Designing a minibinder against a Syntrophaceae nucleotidyltransferase

The surface our binder covers combines helical patches, a short strand and a loop bearing proline and phenylalanine. It belongs to a nucleotidyltransferase family protein from a Syntrophaceae bacterium. All structures and binding effects here are computed estimates, not measurements.

Target: MEQLDVIKWLVAKLEENSIPYFITGSIASAYYGIPRFTHDIDLVVNVRKEDADRLVALFIHDGYISKEGIINAFAGTGMFNFIHDQTGWKVDFWISQGDAFALSCFSRARQVEIYVGFYAVMATAEDVLLHKVYWHKLTPSERQLGDARGIVAVQGECLDGAYIKKWSQKMGIAREIEQIMTGKDLPNLT

Starting binder: MTIKEKLDFAEFIFHFAAIEFRNKAKKYLAKGSATPKEIALLKRLKKKVIWTYKELIKVYEEYKKQ

Here is the predicted structure of the unmutated complex.
């Protein structure tokens, strides 16, 4: 399982270097909801602009990483990538901007067994759901919305509804979240 | 994605779903009983394991035709 091996290597490298992170995006939505094929490995990292040389040094021998890309992430793009040379798997590193939602996500993220005996830090189901709907509102994407519906379909009443409602209001997505949570168009796994 | 990459992902996701189901089942059994919402989650997680296995087999059969 080549993608898993990249994730294991990546997580070990981040943890060994005390870089705070959590797995999010399509891998996290596949864990909580209904999987779809994805090439992307998405992590949020808590790093500073001054860490750019350090980040390059950690990854440069294992694939493609660009100092300019890291600097541009802080200047506005919000993300930089690493392409693992041996496998071609792309890792998207999203930088934490220190906003209230990002701080909440980091405080809630926790260890998940993603393979037998292997643990990684992952976003909660509620936070992945909120992210997916927020990104869909900014840049409409049926894939992001489908992922969000999948999380609701699988997790159901085990989702923290009060937490989701609170943040959906603060993020300006309360109507979109309510429509998904009431469930008319939820996918069926049969 | 290439068919080989789809097969890699399908295998990973099957194990991912199986581990989640096992760990939730263990957690709920350890407390002696499951609530109605926990039982409903376990049923959906079981369906997800079956679905990911079927997807893995479908992708494998497609890979063999390459």
């Amino acid at each position: 399982m080549e993608q898993l091996d990249v994730i294991k290597w990546l997580v070990a490298k981040l943890e060994e270097n005390s870089i705070p992170y959590f797995i999010t995006g399509s891998i996290a939505s596949a864990y909580y909801g209904i999987p779809r094929f994805t090439h992307d490995i998405d992590l949020v990292v808590n790093v500073r602009k001054e860490d750019a040389d350090r980040l390059v040094a950690l990854f440069i021998h294992d694939g493609y990483i660009s100092k300019e890309g890291i600097i541009n992430a802080f200047a506005g793009t919000g993300m930089f990538n690493f392409i693992h040379d041996q496998t071609g798997w792309k890792v998207d590193f999203w930088i934490s901007q220190g906003d209230a939602f990002a701080l909440s996500c980091f405080s809630r993220a926790r260890q998940v067994e993603i393979y037998v005996g292997f643990y990684a830090v992952m976003a909660t189901a509620e936070d992945v759901l909120l992210h997916k709907v927020y990104w869909h509102k900014l840049t409409p994407s049926e894939r992001q919305l489908g992922d969000a519906r999948g999380i609701v379909a699988v997790q159901g009443e085990c989702l923290d509804g009060a937490y989701i409602k609170k943040w959906s209001q603060k993020m300006g997505i309360a109507r979109e979240i309510e429509q998904i949570m009431t469930g008319k168009d939820l996918p069926n796994l049969t | 994605m290439t068919i080989k990459e789809k097969l890699d992902f399908a295998e990973f996701i099957f194990h991912f779903a199986a581990i989640e189901f096992r760990n939730k089942a263990k957690k709920y059994l350890a407390k002696g009983s499951a609530t109605p919402k926990e039982i409903a989650l376990l049923k959906r997680l079981k369906k997800k394991v079956i679905w990911t296995y079927k997807e893995l087999i479908k992708v494998y059969e497609e890979y063999k035709k390459q």

The binder's first helix runs past the target's N-terminus, Y31, loop P35–H39 and strand E113–Y115. Its second helix reaches target A153–C158. Each design makes one mutation in the baseline, the best binder so far.

Problem: Does E20H make the binder–target association less stable?

Solution: No, it is predicted to become more stable. Glutamate in the first helix rests against target Y31. Histidine keeps that contact and adds a hydrogen bond to Y31's backbone, probably because its ring can donate one where a carboxylate cannot. E20H joins the baseline.

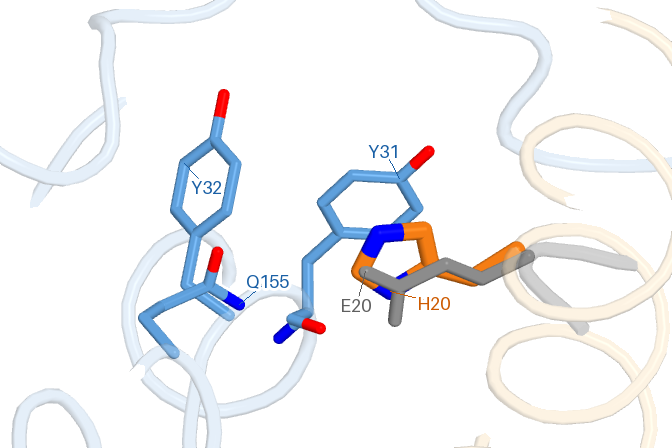
E20H near target Y31 and Y32, with the old side chain gray, the new one orange and target residues blue. Each close-up shows one of several predicted models, with close polar atoms joined by dashes; the text counts only contacts that most of the models share.

Problem: How does I19Y affect recognition of the target?

Solution: Predicted recognition suffers badly. Isoleucine lies against target E113, Y115 and V116. Tyrosine adds I114 and a hydrogen bond to V116's backbone, but contacts near the binder's N-terminus disappear. The bulky ring may push the helix out of position.

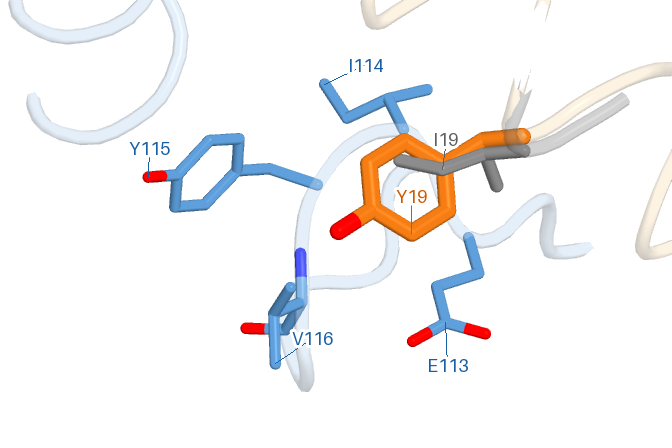
I19Y beside target E113–V116.

Problem: Where does E11P land relative to the baseline?

Solution: Below it, in the prediction. Glutamate touches target M1, whereas proline has no lasting partner, and binder D8 loses its hold on M1 too. Proline lacks a backbone amide hydrogen and probably distorts the first helix.

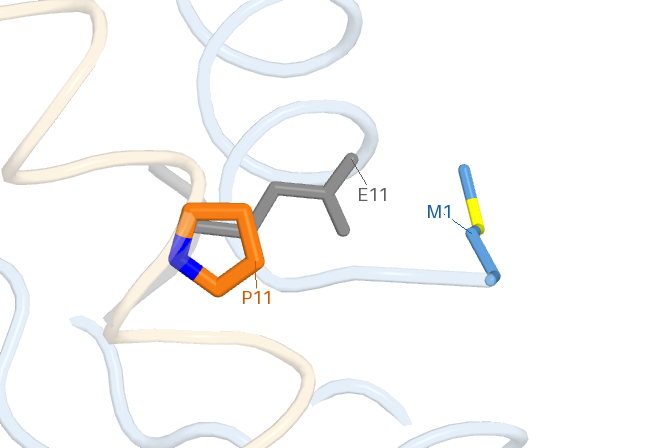
E11P near target M1.

Problem: Does F16M weaken the association?

Solution: No, the modelled association becomes more stable. Phenylalanine meets target I27, Y31, I114 and M122. Methionine keeps Y31 and I114, gives up I27 and M122, and reaches A30. A flexible chain may fit this hydrophobic patch more comfortably than a rigid ring. The baseline now carries E20H and F16M.

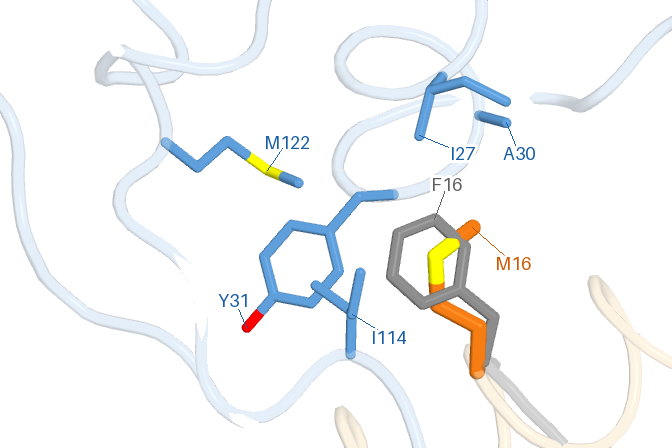
F16M among target I27, A30, Y31, I114 and M122.

Problem: What does K37F do to recognition?

Solution: Predicted recognition looks essentially the same. Lysine in the second helix lies against target E157 and C158, and phenylalanine keeps only E157. The positive charge seems to contribute little, despite the acidic neighbor.

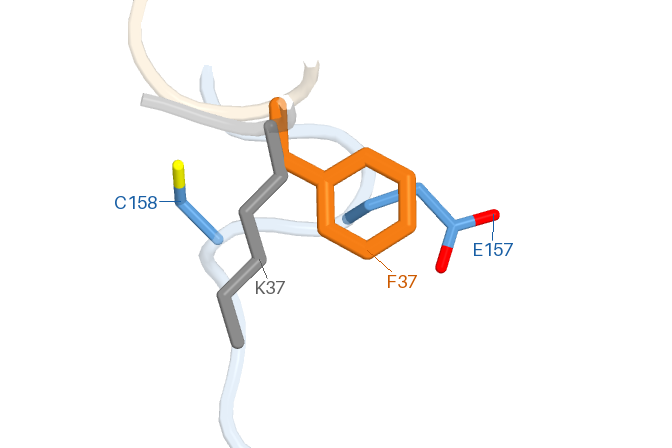
K37F beside target E157 and C158.

Problem: How does I13W compare with the baseline?

Solution: It is predicted to be on par. Isoleucine touches target P35, and tryptophan extends along the loop to R36 and F37. Binder E5 loses its hydrogen bond to target H39 and binder K48 leaves P35, so gains and losses may cancel.

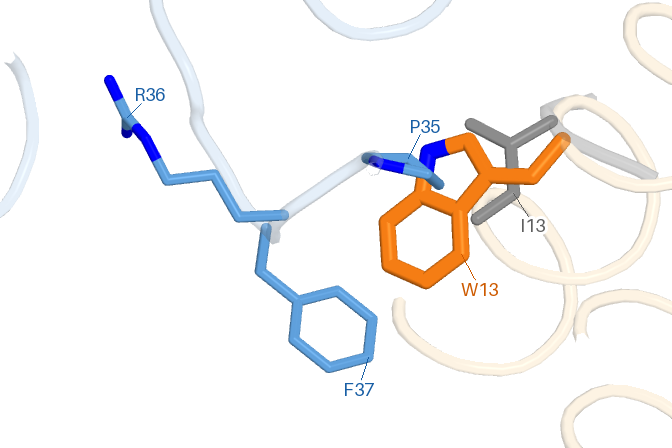
I13W along target P35, R36 and F37.

Problem: Does D8Y destabilize the complex?

Solution: No, computed stability is about the same. Aspartate touches target M1, while tyrosine meets E2. Binder E11 also leaves target M1 and hydrogen-bonds to Y115, a rearrangement with no apparent net benefit.

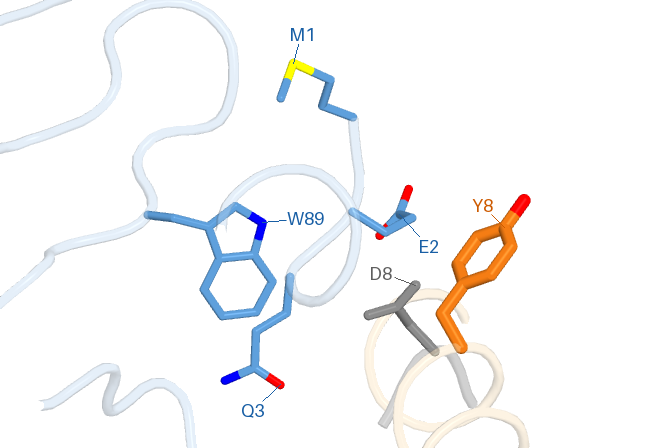
D8Y near target M1, E2 and Q3.

Problem: How well does the binder recognize the target with F9V?

Solution: About as well as before, the model predicts. Phenylalanine spans target Q3, R36, F37 and T38, while the smaller valine touches F37 and W89. Binder A10 and I13 now reach F37 too, perhaps making up for the missing ring.

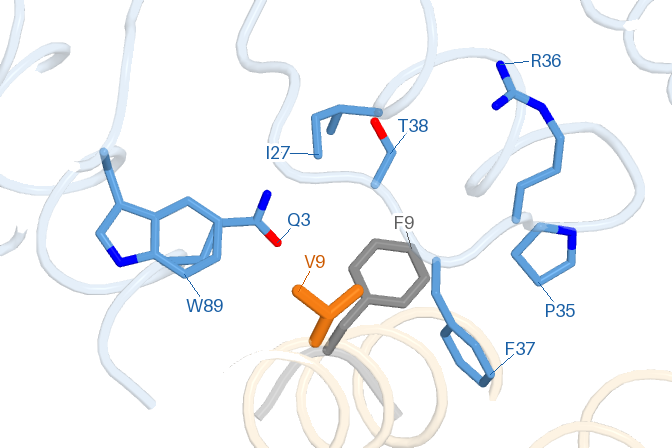
F9V near target Q3, R36–T38 and W89.

Problem: Where does R44S land against the baseline?

Solution: Level with it, by prediction. Arginine in the second helix hydrogen-bonds to the backbone of target A153, V154 and Q155. Serine retains only the bond and side-chain contact with V154, which suggests the wider network is dispensable.

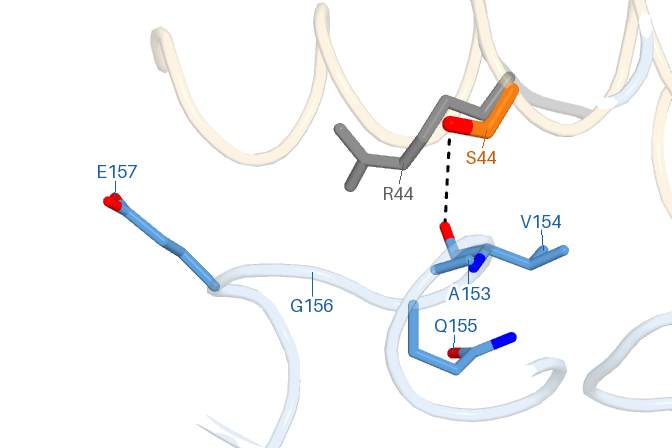
R44S beside target A153, V154 and Q155.

Problem: Does I13L make the association less stable?

Solution: No, predicted stability hardly changes. Leucine touches target P35 just as isoleucine does. Together with the tryptophan result, this suggests the loop accepts hydrophobic side chains of several shapes.

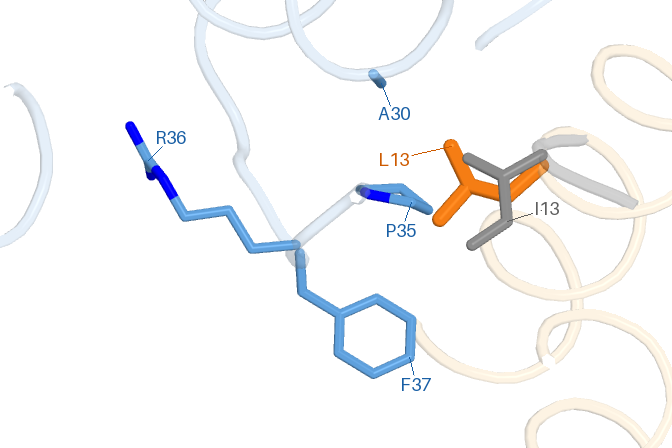
I13L near target P35, R36 and F37.

Problem: What is the effect of M16P on recognition?

Solution: Modelled recognition suffers greatly. Proline keeps target I114 but loses methionine's contacts with A30 and Y31. Binder M1, K6 and F9 also lose contacts with the target's F37–H39 stretch, consistent with a disrupted helix.

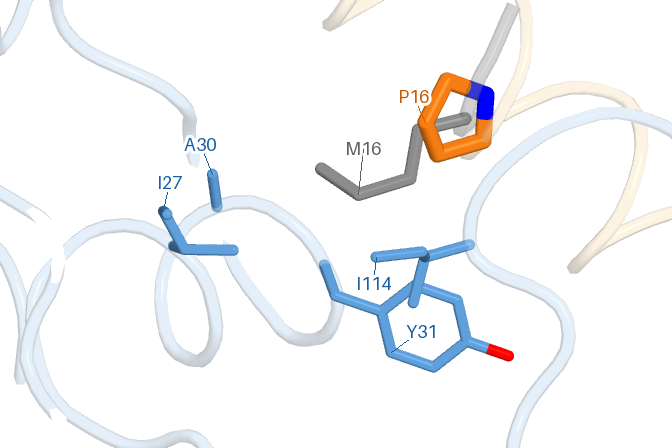
M16P near target A30, Y31 and I114.

Problem: Where does K37T stand relative to the baseline?

Solution: The prediction puts it on par. Threonine keeps lysine's contacts with target E157 and C158, although binder L41 loses V154. Again, the charge appears unnecessary.

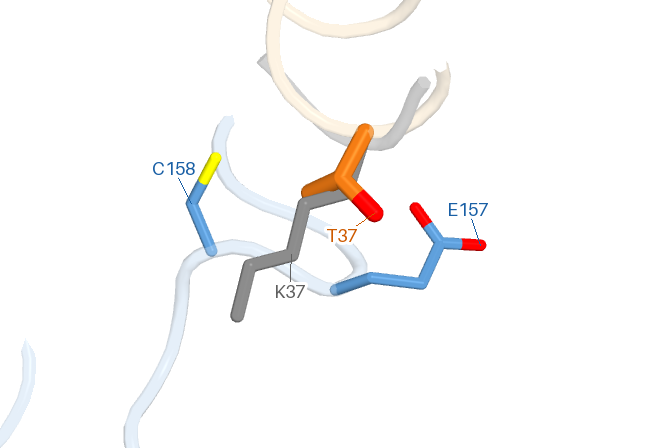
K37T beside target E157 and C158.

Problem: Does K6W loosen the association?

Solution: No, expected stability is about the same. Lysine and tryptophan both lie against target F37, and binder E5 loses its hydrogen bond to target H39. Pairing aromatic rings here brings no evident net gain.

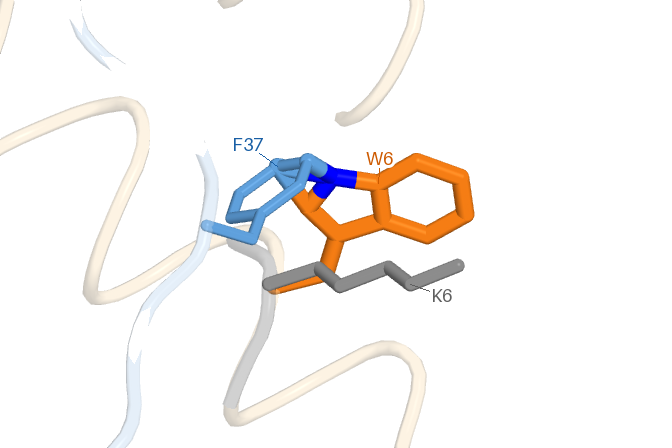
K6W beside target F37.

Problem: How does D8R affect recognition?

Solution: Predicted recognition is essentially unchanged. Arginine trades aspartate's contact with target M1 for E2. Opposite charges might seem promising, but no salt bridge appears in the model.

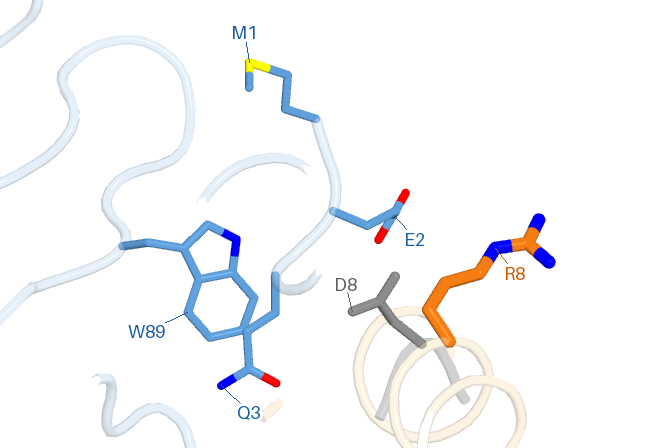
D8R near target M1, E2 and Q3.

Problem: Where does F9W land relative to the baseline?

Solution: Alongside it, in the model. Tryptophan keeps phenylalanine's partners and also reaches target I27 and A30. Since valine does about as well, side-chain size seems to matter little here.

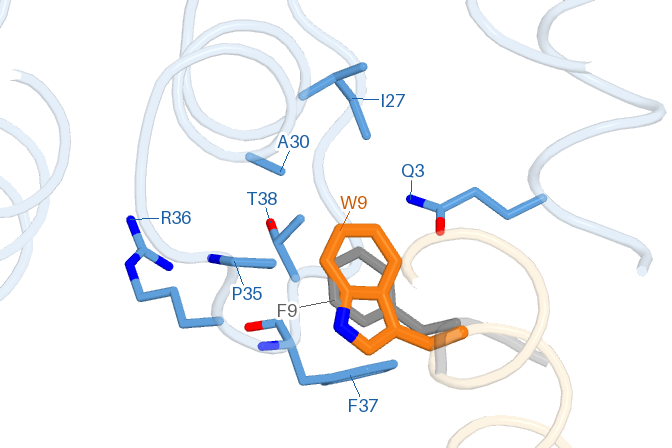
F9W among target Q3, I27, A30 and R36–T38.

Problem: Does M16I make the association less stable?

Solution: Yes, it is predicted to become less stable. Isoleucine keeps target Y31 but loses methionine's contacts with A30 and I114. Shorter and branched near the backbone, it probably cannot span the patch. Hydrophobicity alone seems insufficient.

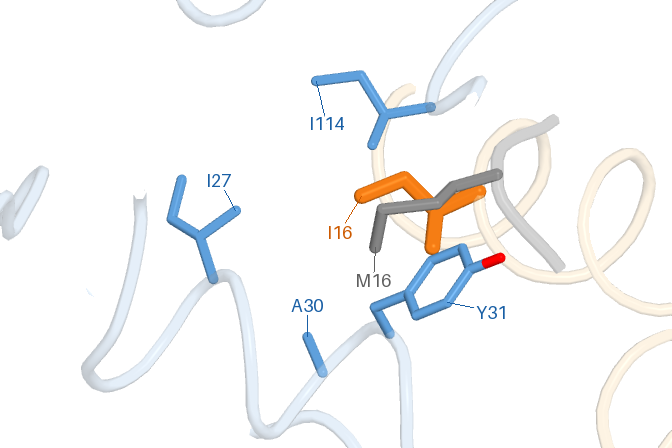
M16I near target A30, Y31 and I114.

Problem: What does D8L do to recognition?

Solution: Computed recognition looks much the same. Leucine gives up aspartate's contact with target M1 and only grazes E2. With acidic, aromatic, basic and aliphatic residues all comparable, this position appears peripheral.

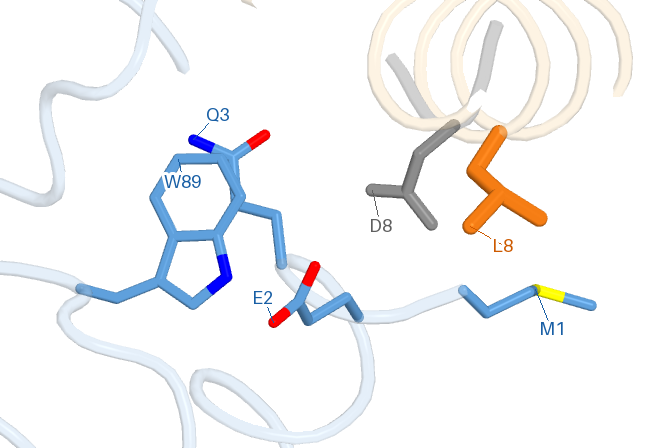
D8L near target M1, E2 and Q3.

Problem: How does E5Y compare with the baseline?

Solution: They are predicted to be on par. Glutamate hydrogen-bonds to target H39. Tyrosine instead lies against F37, H39 and W89 and hydrogen-bonds to T87's backbone. The contacts do not explain why this broader footprint brings no gain.

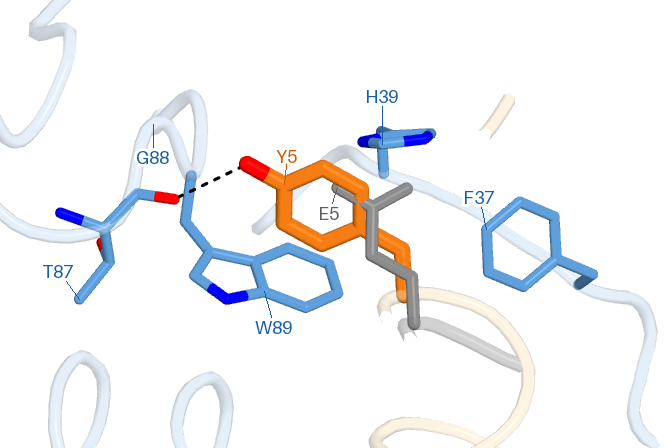
E5Y near target F37, H39, T87 and W89.

The best design overall carries E20H and F16M. It is predicted to bind better than the starting binder, and its interface is modelled with confidence.

Final binder: MTIKEKLDFAEFIFHMAAIHFRNKAKKYLAKGSATPKEIALLKRLKKKVIWTYKELIKVYEEYKKQ

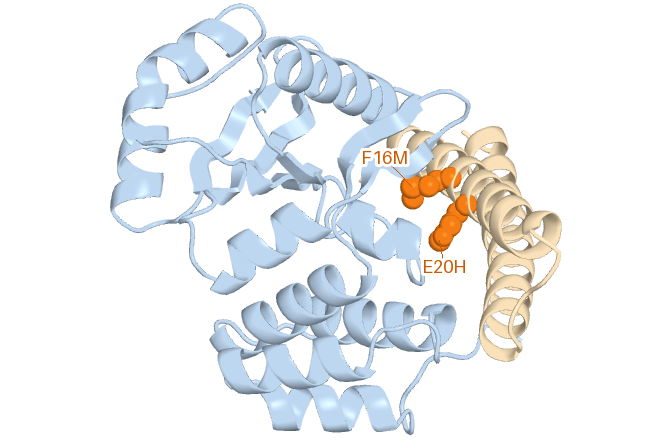
The whole final complex, with the target pale blue, the binder pale orange and the side chains of F16M and E20H as orange spheres.

So what does this target want? The predictions favor a close fit between the binder's first helix and the patch around target Y31. At binder position 16, they prefer a long, flexible hydrophobic chain, methionine, spanning target A30, Y31 and I114. At 20, they prefer histidine, which can hydrogen-bond to Y31's backbone. At 19, compact isoleucine suits the target strand far better than tyrosine.

Binder F12, N23, L41, K48 and W51 also carry the modelled interface. F12, L41 and W51 supply hydrophobic contacts, while N23 and K48 supply hydrogen bonds, but none is mutated here, so their preferences remain open. Positions 9 and 13 accept varied hydrophobic residues, and 5, 6, 8, 37 and 44 tolerate the substitutions tried without gaining from them.

The predictions argue against proline within the first helix, a bulky ring at 19 and a short branched chain at 16. They also give little reason to add bulk simply to touch more of the target.